# Binding a strand edge and its neighbouring side chains on an FeS-binding protein

An exposed β-strand offers backbone groups for hydrogen bonding, but water already satisfies them. A binder must replace that water while fitting the surrounding nonpolar and charged side chains. This site on an FeS-binding protein posed that problem to a 94-residue minibinder. All structures and binding effects were computed, not measured.

Target sequence: MASLKVHITFPEEKIREPIIYQIGKDYKLITNIRRADVTEKTGWVDLELTGEPAEIERAVEDLKKKGVKVDPIERNIIE

Starting binder: GQEDFQELIAELVREAAEDAVEENPEFAEEMKEKGFKIEVEPDEDDKNKAEVRLSMGGVEMEMNVTLKSEKQRDAAKAFLKQIILALFLNAARQ

Folding the sequences together gives this model.
Amino acid sequence: MASLKVHITFPEEKIREPIIYQIGKDYKLITNIRRADVTEKTGWVDLELTGEPAEIERAVEDLKKKGVKVDPIERNIIE
Amino acid sequence: GQEDFQELIAELVREAAEDAVEENPEFAEEMKEKGFKIEVEPDEDDKNKAEVRLSMGGVEMEMNVTLKSEKQRDAAKAFLKQIILALFLNAARQ
């Protein structure tokens, strides 16, 4: 089990797509939005992904493929 | 004033939550059972900004919502809906 905190920036064309919800549905991870910033054209979230390291890696790659910017903040090993 | 903006943001968040439930009816019973709560506090320094705290079933998050124009309301609501859907899913799994 591991935890990865990422800062996710949504470009204007991706603000309406339920990307984080889709990740939560598609991967065996706990997806926790800790903070967010909402504006008229863009937004960001600080997302915590908790689960198996390989699953976290796959989810991060899928996020990038979905067109959001993903910047790692902090990685913790839980065991 | 600040009270008007506070209510504008609270209404926007409520609308986004209603849209999320309309599109995902399975969360309607979850919201009622676990309680969905919205707290809005206007920013003291930025008149176009408010702090929003959402909670459901022990899952909490906070965000800032900045809205400079009523014309851009729909885009802000759409992003709020995405955030709320993620909260609902997390709360349902608790």
């Amino acid at each position: 089990m591991a935890s990865l905190k990422v800062h996710i920036t949504f470009p204007e064309e991706k603000i309406r797509e339920p990307i984080i919800y889709q990740i939560g549905k598609d991967y065996k991870l706990i997806t926790n939005i800790r903070r967010a910033d909402v504006t008229e054209k863009t937004g960001w979230v600080d997302l915590e992904l908790t689960g198996e390291p390989a699953e976290i890696e796959r989810a991060v790659e899928d996020l990038k493929k979905k067109g959001v910017k993903v910047d790692p903040i902090e990685r913790n090993i839980i065991e | 004033g600040q009270e008007d903006f506070q209510e504008l943001i609270a209404e926007l968040v409520r609308e986004a939550a209603e849209d999320a439930v309309e599109e995902n009816p399975e969360f309607a019973e979850e919201m009622k059972e676990k309680g969905f709560k919205i707290e809005v506090e206007p920013d003291e320094d930025d008149k176009n900004k408010a702090e929003v705290r959402l909670s459901m079933g022990g899952v909490e998050m906070e965000m800032n919502v900045t809205l400079k124009s009523e014309k851009q309301r729909d885009a802000a609501k759409a992003f709020l809906k995405q955030i709320i859907l993620a909260l609902f899913l997390n709360a349902a799994r608790q």

Initially, the binder's third strand paired with target Ala36 and Val38, while its third helix lay across target Phe10, Ile15, Ile20, Tyr21 and Ile33. Each trial made substitutions in the parent, the best binder so far.

## 1. V65H/F79L

This variant was predicted to bind worse than the parent. Binder Phe79, in the third helix, had packed against target Phe10, Ile15, Val38, Gly43 and Trp44. Leucine shifted toward Ala36, Asp37 and Val45, leaving Ile15, Gly43 and Trp44. On the binder strand, His65 only grazed target Val38, and Asn64 lost its backbone pairing. Either substitution could have disturbed the fit, and the parent was kept.

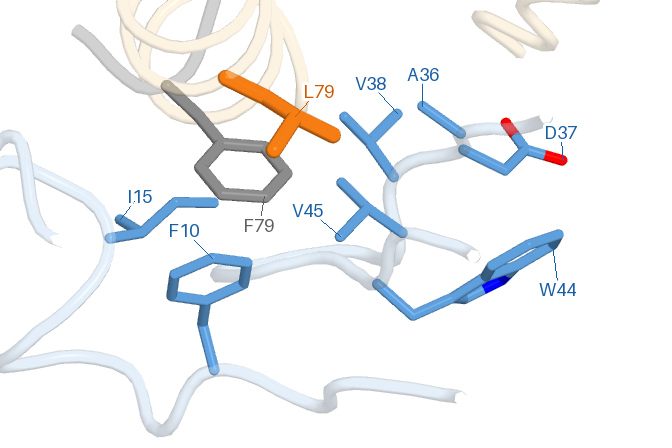
F79L is shown near target Phe10, Ile15 and Val38, with the old side chain gray, the new one orange and target residues blue. Throughout, dashed lines are the polar contacts of just the one model drawn; the text goes by what most predictions agree on, which may be fewer bonds.

## 2. I83V/A86R

The calculation strongly disfavored this pair. Val83 still met target Ile33, and Arg86 kept alanine's contacts with target Ile20 and Ile33 while hydrogen bonding to Thr31. However, binder Phe27 left target Tyr21, and binder Leu89 and Arg93 left target Gly24. A long, charged side chain may have crowded this nonpolar spot beneath the helix.

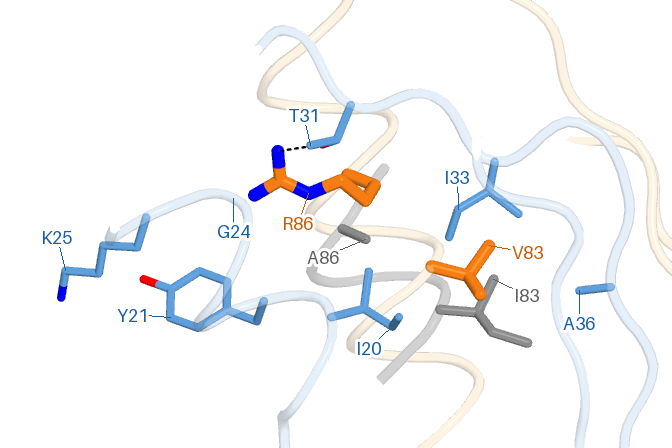
A86R and I83V are shown with target Ile20, Thr31 and Ile33.

## 3. V65Y/F79Y

With these tyrosines, the design was expected to be a much weaker binder. Tyr65 packed on target Val38 as valine had. Tyr79 gained hydrogen bonds to the target backbone at Ile15, Asp37 and Trp44, but stopped packing on Trp44. Burying a hydroxyl may have cost more than it returned, although extra bulk at 65 could also have contributed.

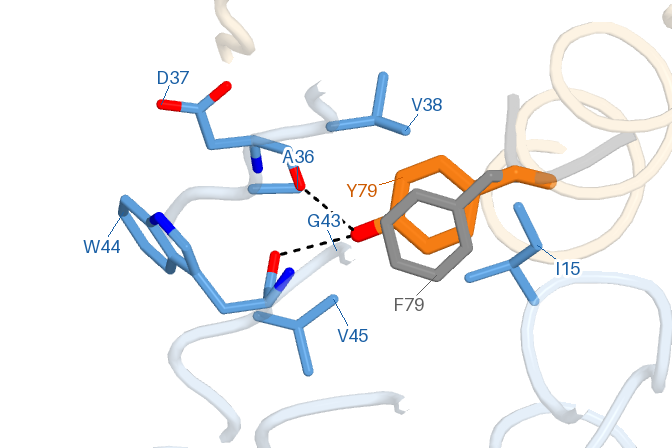
F79Y is shown among target Ile15, Asp37, Val38 and Trp44.

## 4. F27L/N64Y

These substitutions were predicted to impair binding. Phe27, in the binder's second helix, had rested against target Tyr21, whereas leucine made no lasting contact. Tyr64 preserved the backbone bonds to target Ala36 and Val38, making the lost aromatic packing the likelier cause.

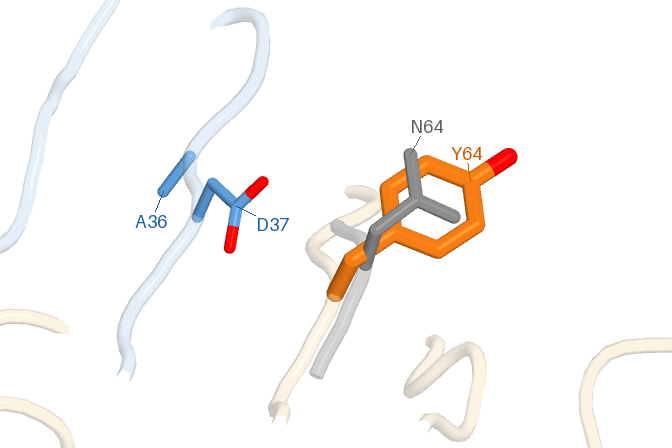
N64Y is shown beside target Ala36 and Asp37.

## 5. F79Y/L89S

Predicted binding was far worse than the parent's. Tyr79 again exchanged packing on target Trp44 for hydrogen bonds to the backbone. Further along the helix, Leu89 had covered target Tyr21, Gly24 and Lys25, and the small, polar serine held none of them. Both changes plausibly weakened nonpolar packing.

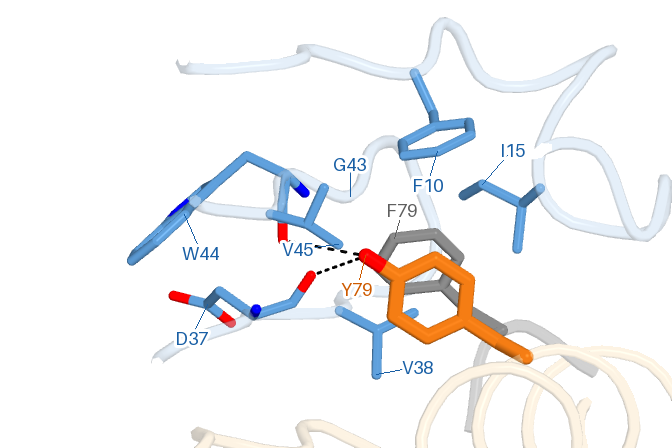
F79Y is shown with target Phe10, Asp37 and Trp44.

## 6. E60I/T66R

The calculation disfavored this change to the binder strand. Position 60 only brushed target Ile33 with either side chain. Arg66 retained the backbone bond to target Val38, formed a salt bridge with Asp37 and packed on Thr39. These gains did not explain the outcome, though exposed salt bridges often contribute little.

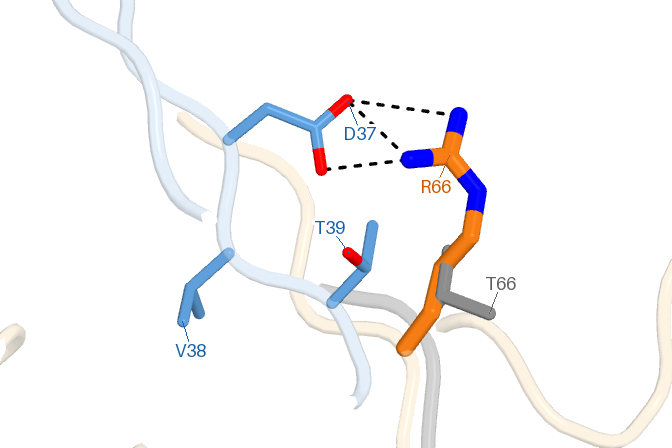
T66R is shown alongside target Asp37, Val38 and Thr39.

## 7. N90T/R93N

This pair was predicted to improve binding. Near the end of the third helix, Asn90 had hydrogen bonded to target Asn32. Threonine packed against that residue and bonded to the backbone of Thr31. Asn93 gave up arginine's bond to the target Gly24 backbone and merely grazed Ile30. Threonine's combination of hydroxyl and methyl may have suited this spot, but neither substitution was tested alone. The variant became the parent.

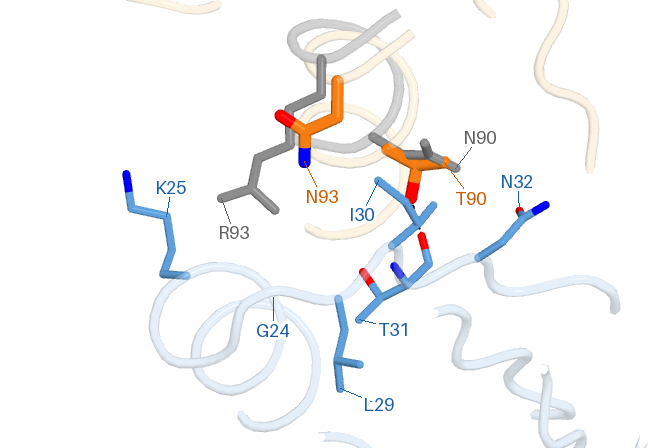
N90T and R93N are shown near target Gly24, Ile30, Thr31 and Asn32.

## 8. V21L/D74E

Predicted binding was essentially unchanged. Binder position 21, in the first helix, made no persistent target contact as valine or leucine. Glu74 lost aspartate's faint contact with target Arg16. Both conservative changes lay outside the main interface, and neither was retained.

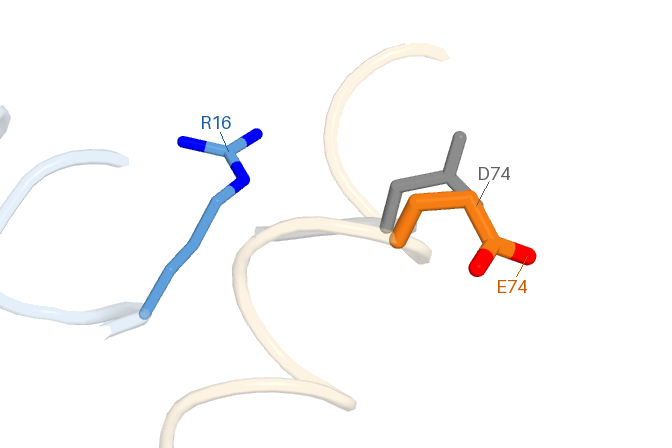
D74E is shown with target Arg16.

## 9. I83V/A86F

This design was expected to be a far weaker binder. Phe86 reached beyond target Ile20 and Ile33 to Gly24, Thr31, Asn32 and Leu47. Meanwhile, Val83 lost target Ile33, and binder Thr90 stopped packing on target Asn32. Since an uncharged residue also fared badly at 86, size looked like the shared problem, although I83V was present both times.

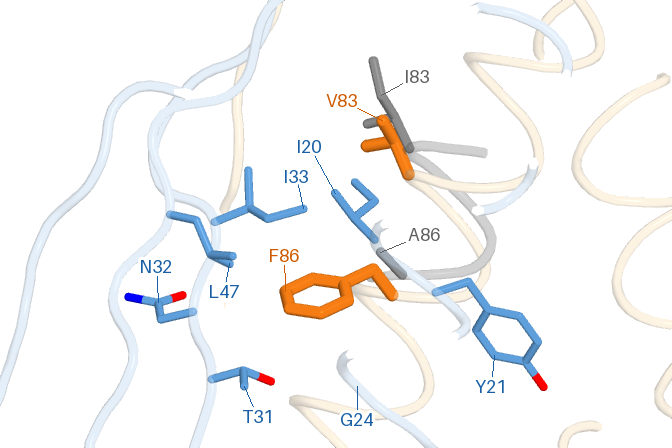
A86F and I83V are shown with target Ile20, Asn32, Ile33 and Leu47.

## 10. K68R/I83V

The calculation rated this variant about level with the parent, which was kept. Arg68, in a binder loop, skimmed target Glu40 as lysine had, and Val83 maintained packing on target Ile33. Valine thus appeared tolerable, pointing to position 86 as the main source of the large predicted losses in trials 2 and 9.

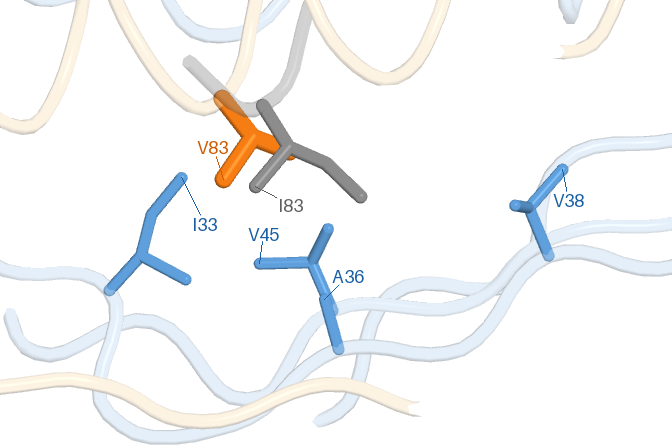
I83V is shown near target Ile33, Ala36 and Val38.

## 11. F27Y/M63R

A large loss of binding was predicted. Tyr27 kept its packing on target Tyr21 and added a hydrogen bond. Arg63 still met target Ala36 and also bonded to the Ile33 backbone. Yet the backbone bonds from binder Glu62 to target Ala36 and from binder Asn64 to target Val38 disappeared. Accommodating arginine may have pried the strands apart, though its effect was not isolated.

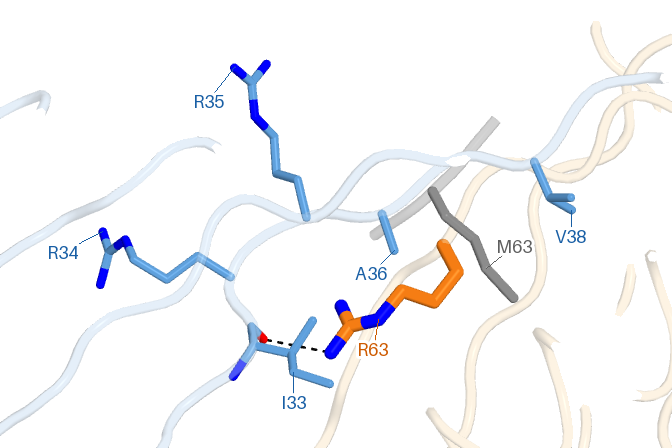
M63R is shown against target Ile33, Ala36 and Val38.

## 12. A75L/Q82N

The resulting design was expected to be a stronger binder. Ala75, in the third helix, had scarcely reached target Ile15 and Arg16, whereas leucine packed on both and on Glu12. Gln82 had bonded to the target backbone at Glu17, Ile19 and Ile20. The shorter asparagine bonded at Ile15, Arg16 and Glu17, keeping contact with Pro18 but not Phe10. Filling spare room and repositioning the amide could each have helped. Both substitutions were carried forward.

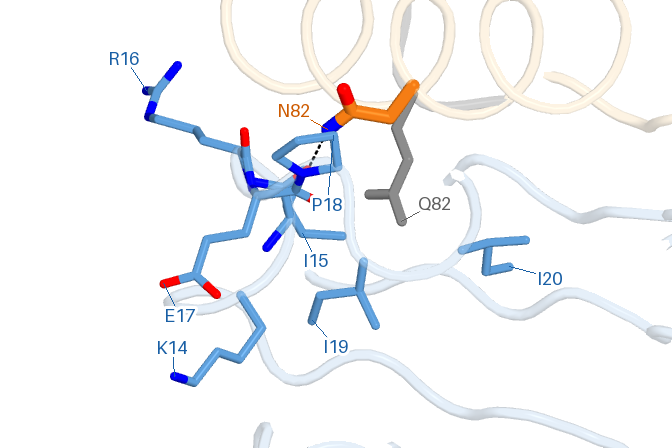
Q82N is shown beside target Ile15, Arg16, Glu17 and Pro18.

## 13. F27Y/A86Y

This combination was heavily disfavored by the calculation. Tyr27 again hydrogen bonded to target Tyr21, while binder Asn24 lost its own bond to that residue. Tyr86 bonded to the target backbone from Thr31 to Ile33, but the bonds from binder Thr90 to target Thr31 and from binder Glu62 to target Ala36 vanished. Crowding at 86 again fitted the result, without excluding a cost from Tyr27.

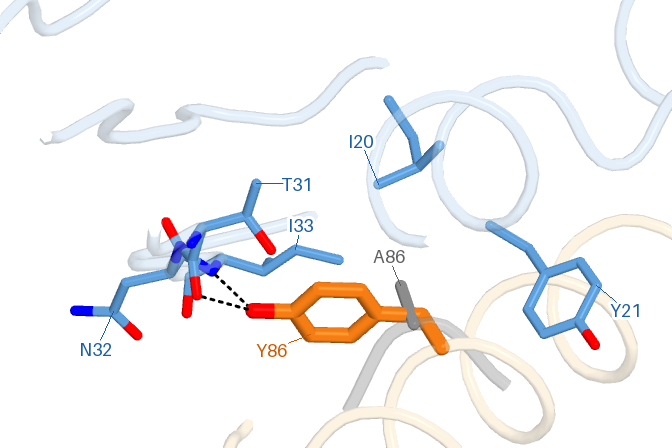
A86Y is shown with target Ile20, Thr31, Asn32 and Ile33.

## 14. K68I/S69N

These loop substitutions left predicted binding about the same. In the current parent, Lys68 formed a salt bridge with target Glu40. Ile68 replaced it with packing, and both new residues made backbone hydrogen bonds to Glu40. The exchange seemed roughly even and was not adopted.

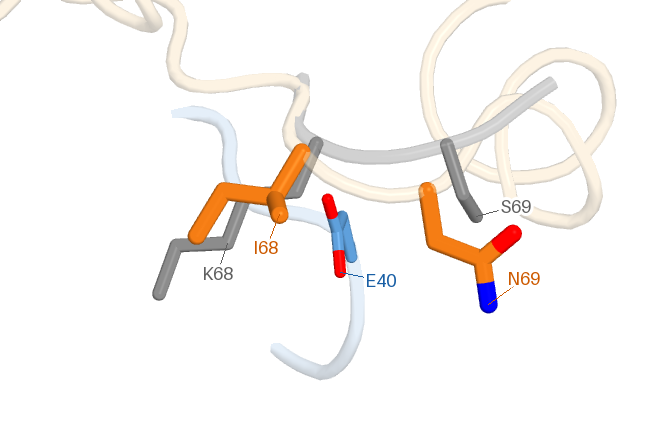
K68I and S69N are shown next to target Glu40.

## 15. E62F/Q72A

The calculation had no clear preference here, so the parent stayed. Phe62 preserved the backbone bond to target Ala36, and Ala72, in the third helix, still touched target Glu40. Strand pairing uses main-chain atoms, which probably explained the tolerance of so different a side chain at 62.

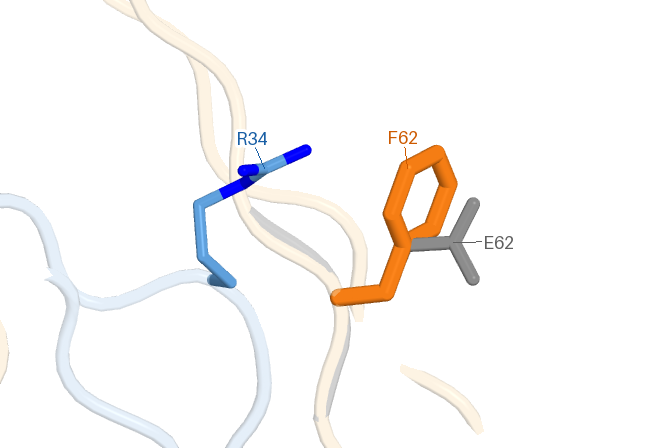
E62F is shown near target Arg34.

## 16. Q72I/L89S

This variant was predicted to bind much worse. Ile72 packed on target Glu40 as glutamine had. Ser89 touched target Tyr21 but lost Gly24 and Lys25. Because position 72 had accepted alanine, and both Ser89 variants fared badly, removing leucine's nonpolar surface was the more probable cause.

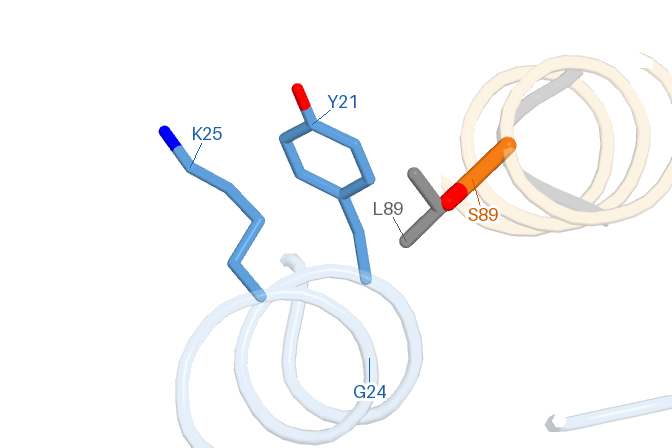
L89S is shown with target Tyr21, Gly24 and Lys25.

## 17. M61S/M63V

No appreciable change in binding was predicted. On the binder strand, Ser61 replaced methionine's packing on target Ile33 with a hydrogen bond to its backbone, and Val63 still packed on target Ala36. Neither methionine seemed essential, but the parent was retained.

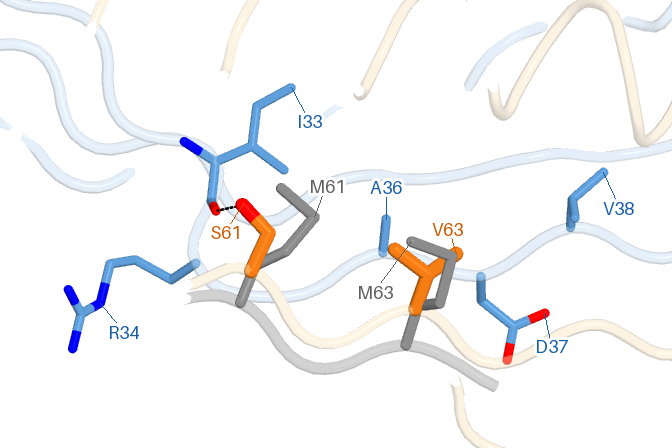
M61S and M63V are shown along target Ile33, Ala36 and Val38.

## What the target asks of a binder

The best design came from trial 12 and carried A75L/Q82N/N90T/R93N. It had a confidently modelled interface and was predicted to bind better than the starting design.

Final binder: GQEDFQELIAELVREAAEDAVEENPEFAEEMKEKGFKIEVEPDEDDKNKAEVRLSMGGVEMEMNVTLKSEKQRDLAKAFLKNIILALFLTAANQ

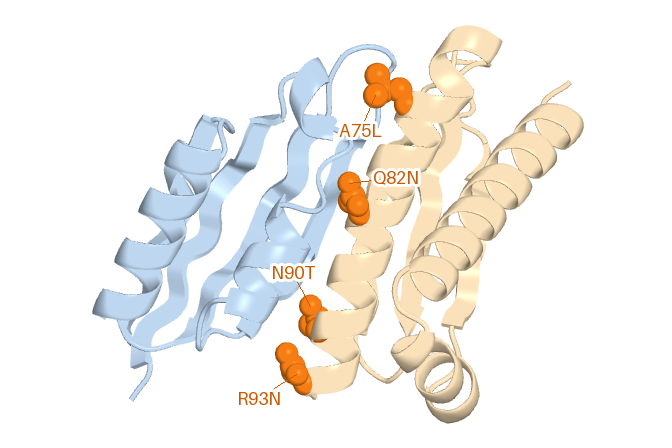
The final complex is shown with the target pale blue, the binder pale orange and side chains that differ from the start as orange spheres.

The predictions favored intact backbone pairing of binder positions 62, 64 and 66 with target Ala36 and Val38, supported by Val65 and an uncharged residue at 63. On the binder's third helix, they favored Phe79 against target Phe10, Ile15 and Val38, a small Ala86 against target Ile20 and Ile33, and Leu89 over target Tyr21, Gly24 and Lys25. Binder Phe27 supplied further aromatic packing on Tyr21.

The predicted gains came in pairs: nonpolar Leu75 with the short amide of Asn82 at the target's Ile15–Pro18 segment, and Thr90 with Asn93 near target Ile30–Asn32. Binder positions 61, 62, 68, 69, 72 and 83 appeared more forgiving.

The calculations argued against bulk at 86, serine at 89, arginine at 63 and the replacements tried at 27, 65 and 79, although all were tested alongside another substitution. Added hydrogen bonds or wider contact were not enough to improve predicted binding when existing packing or strand pairing was lost.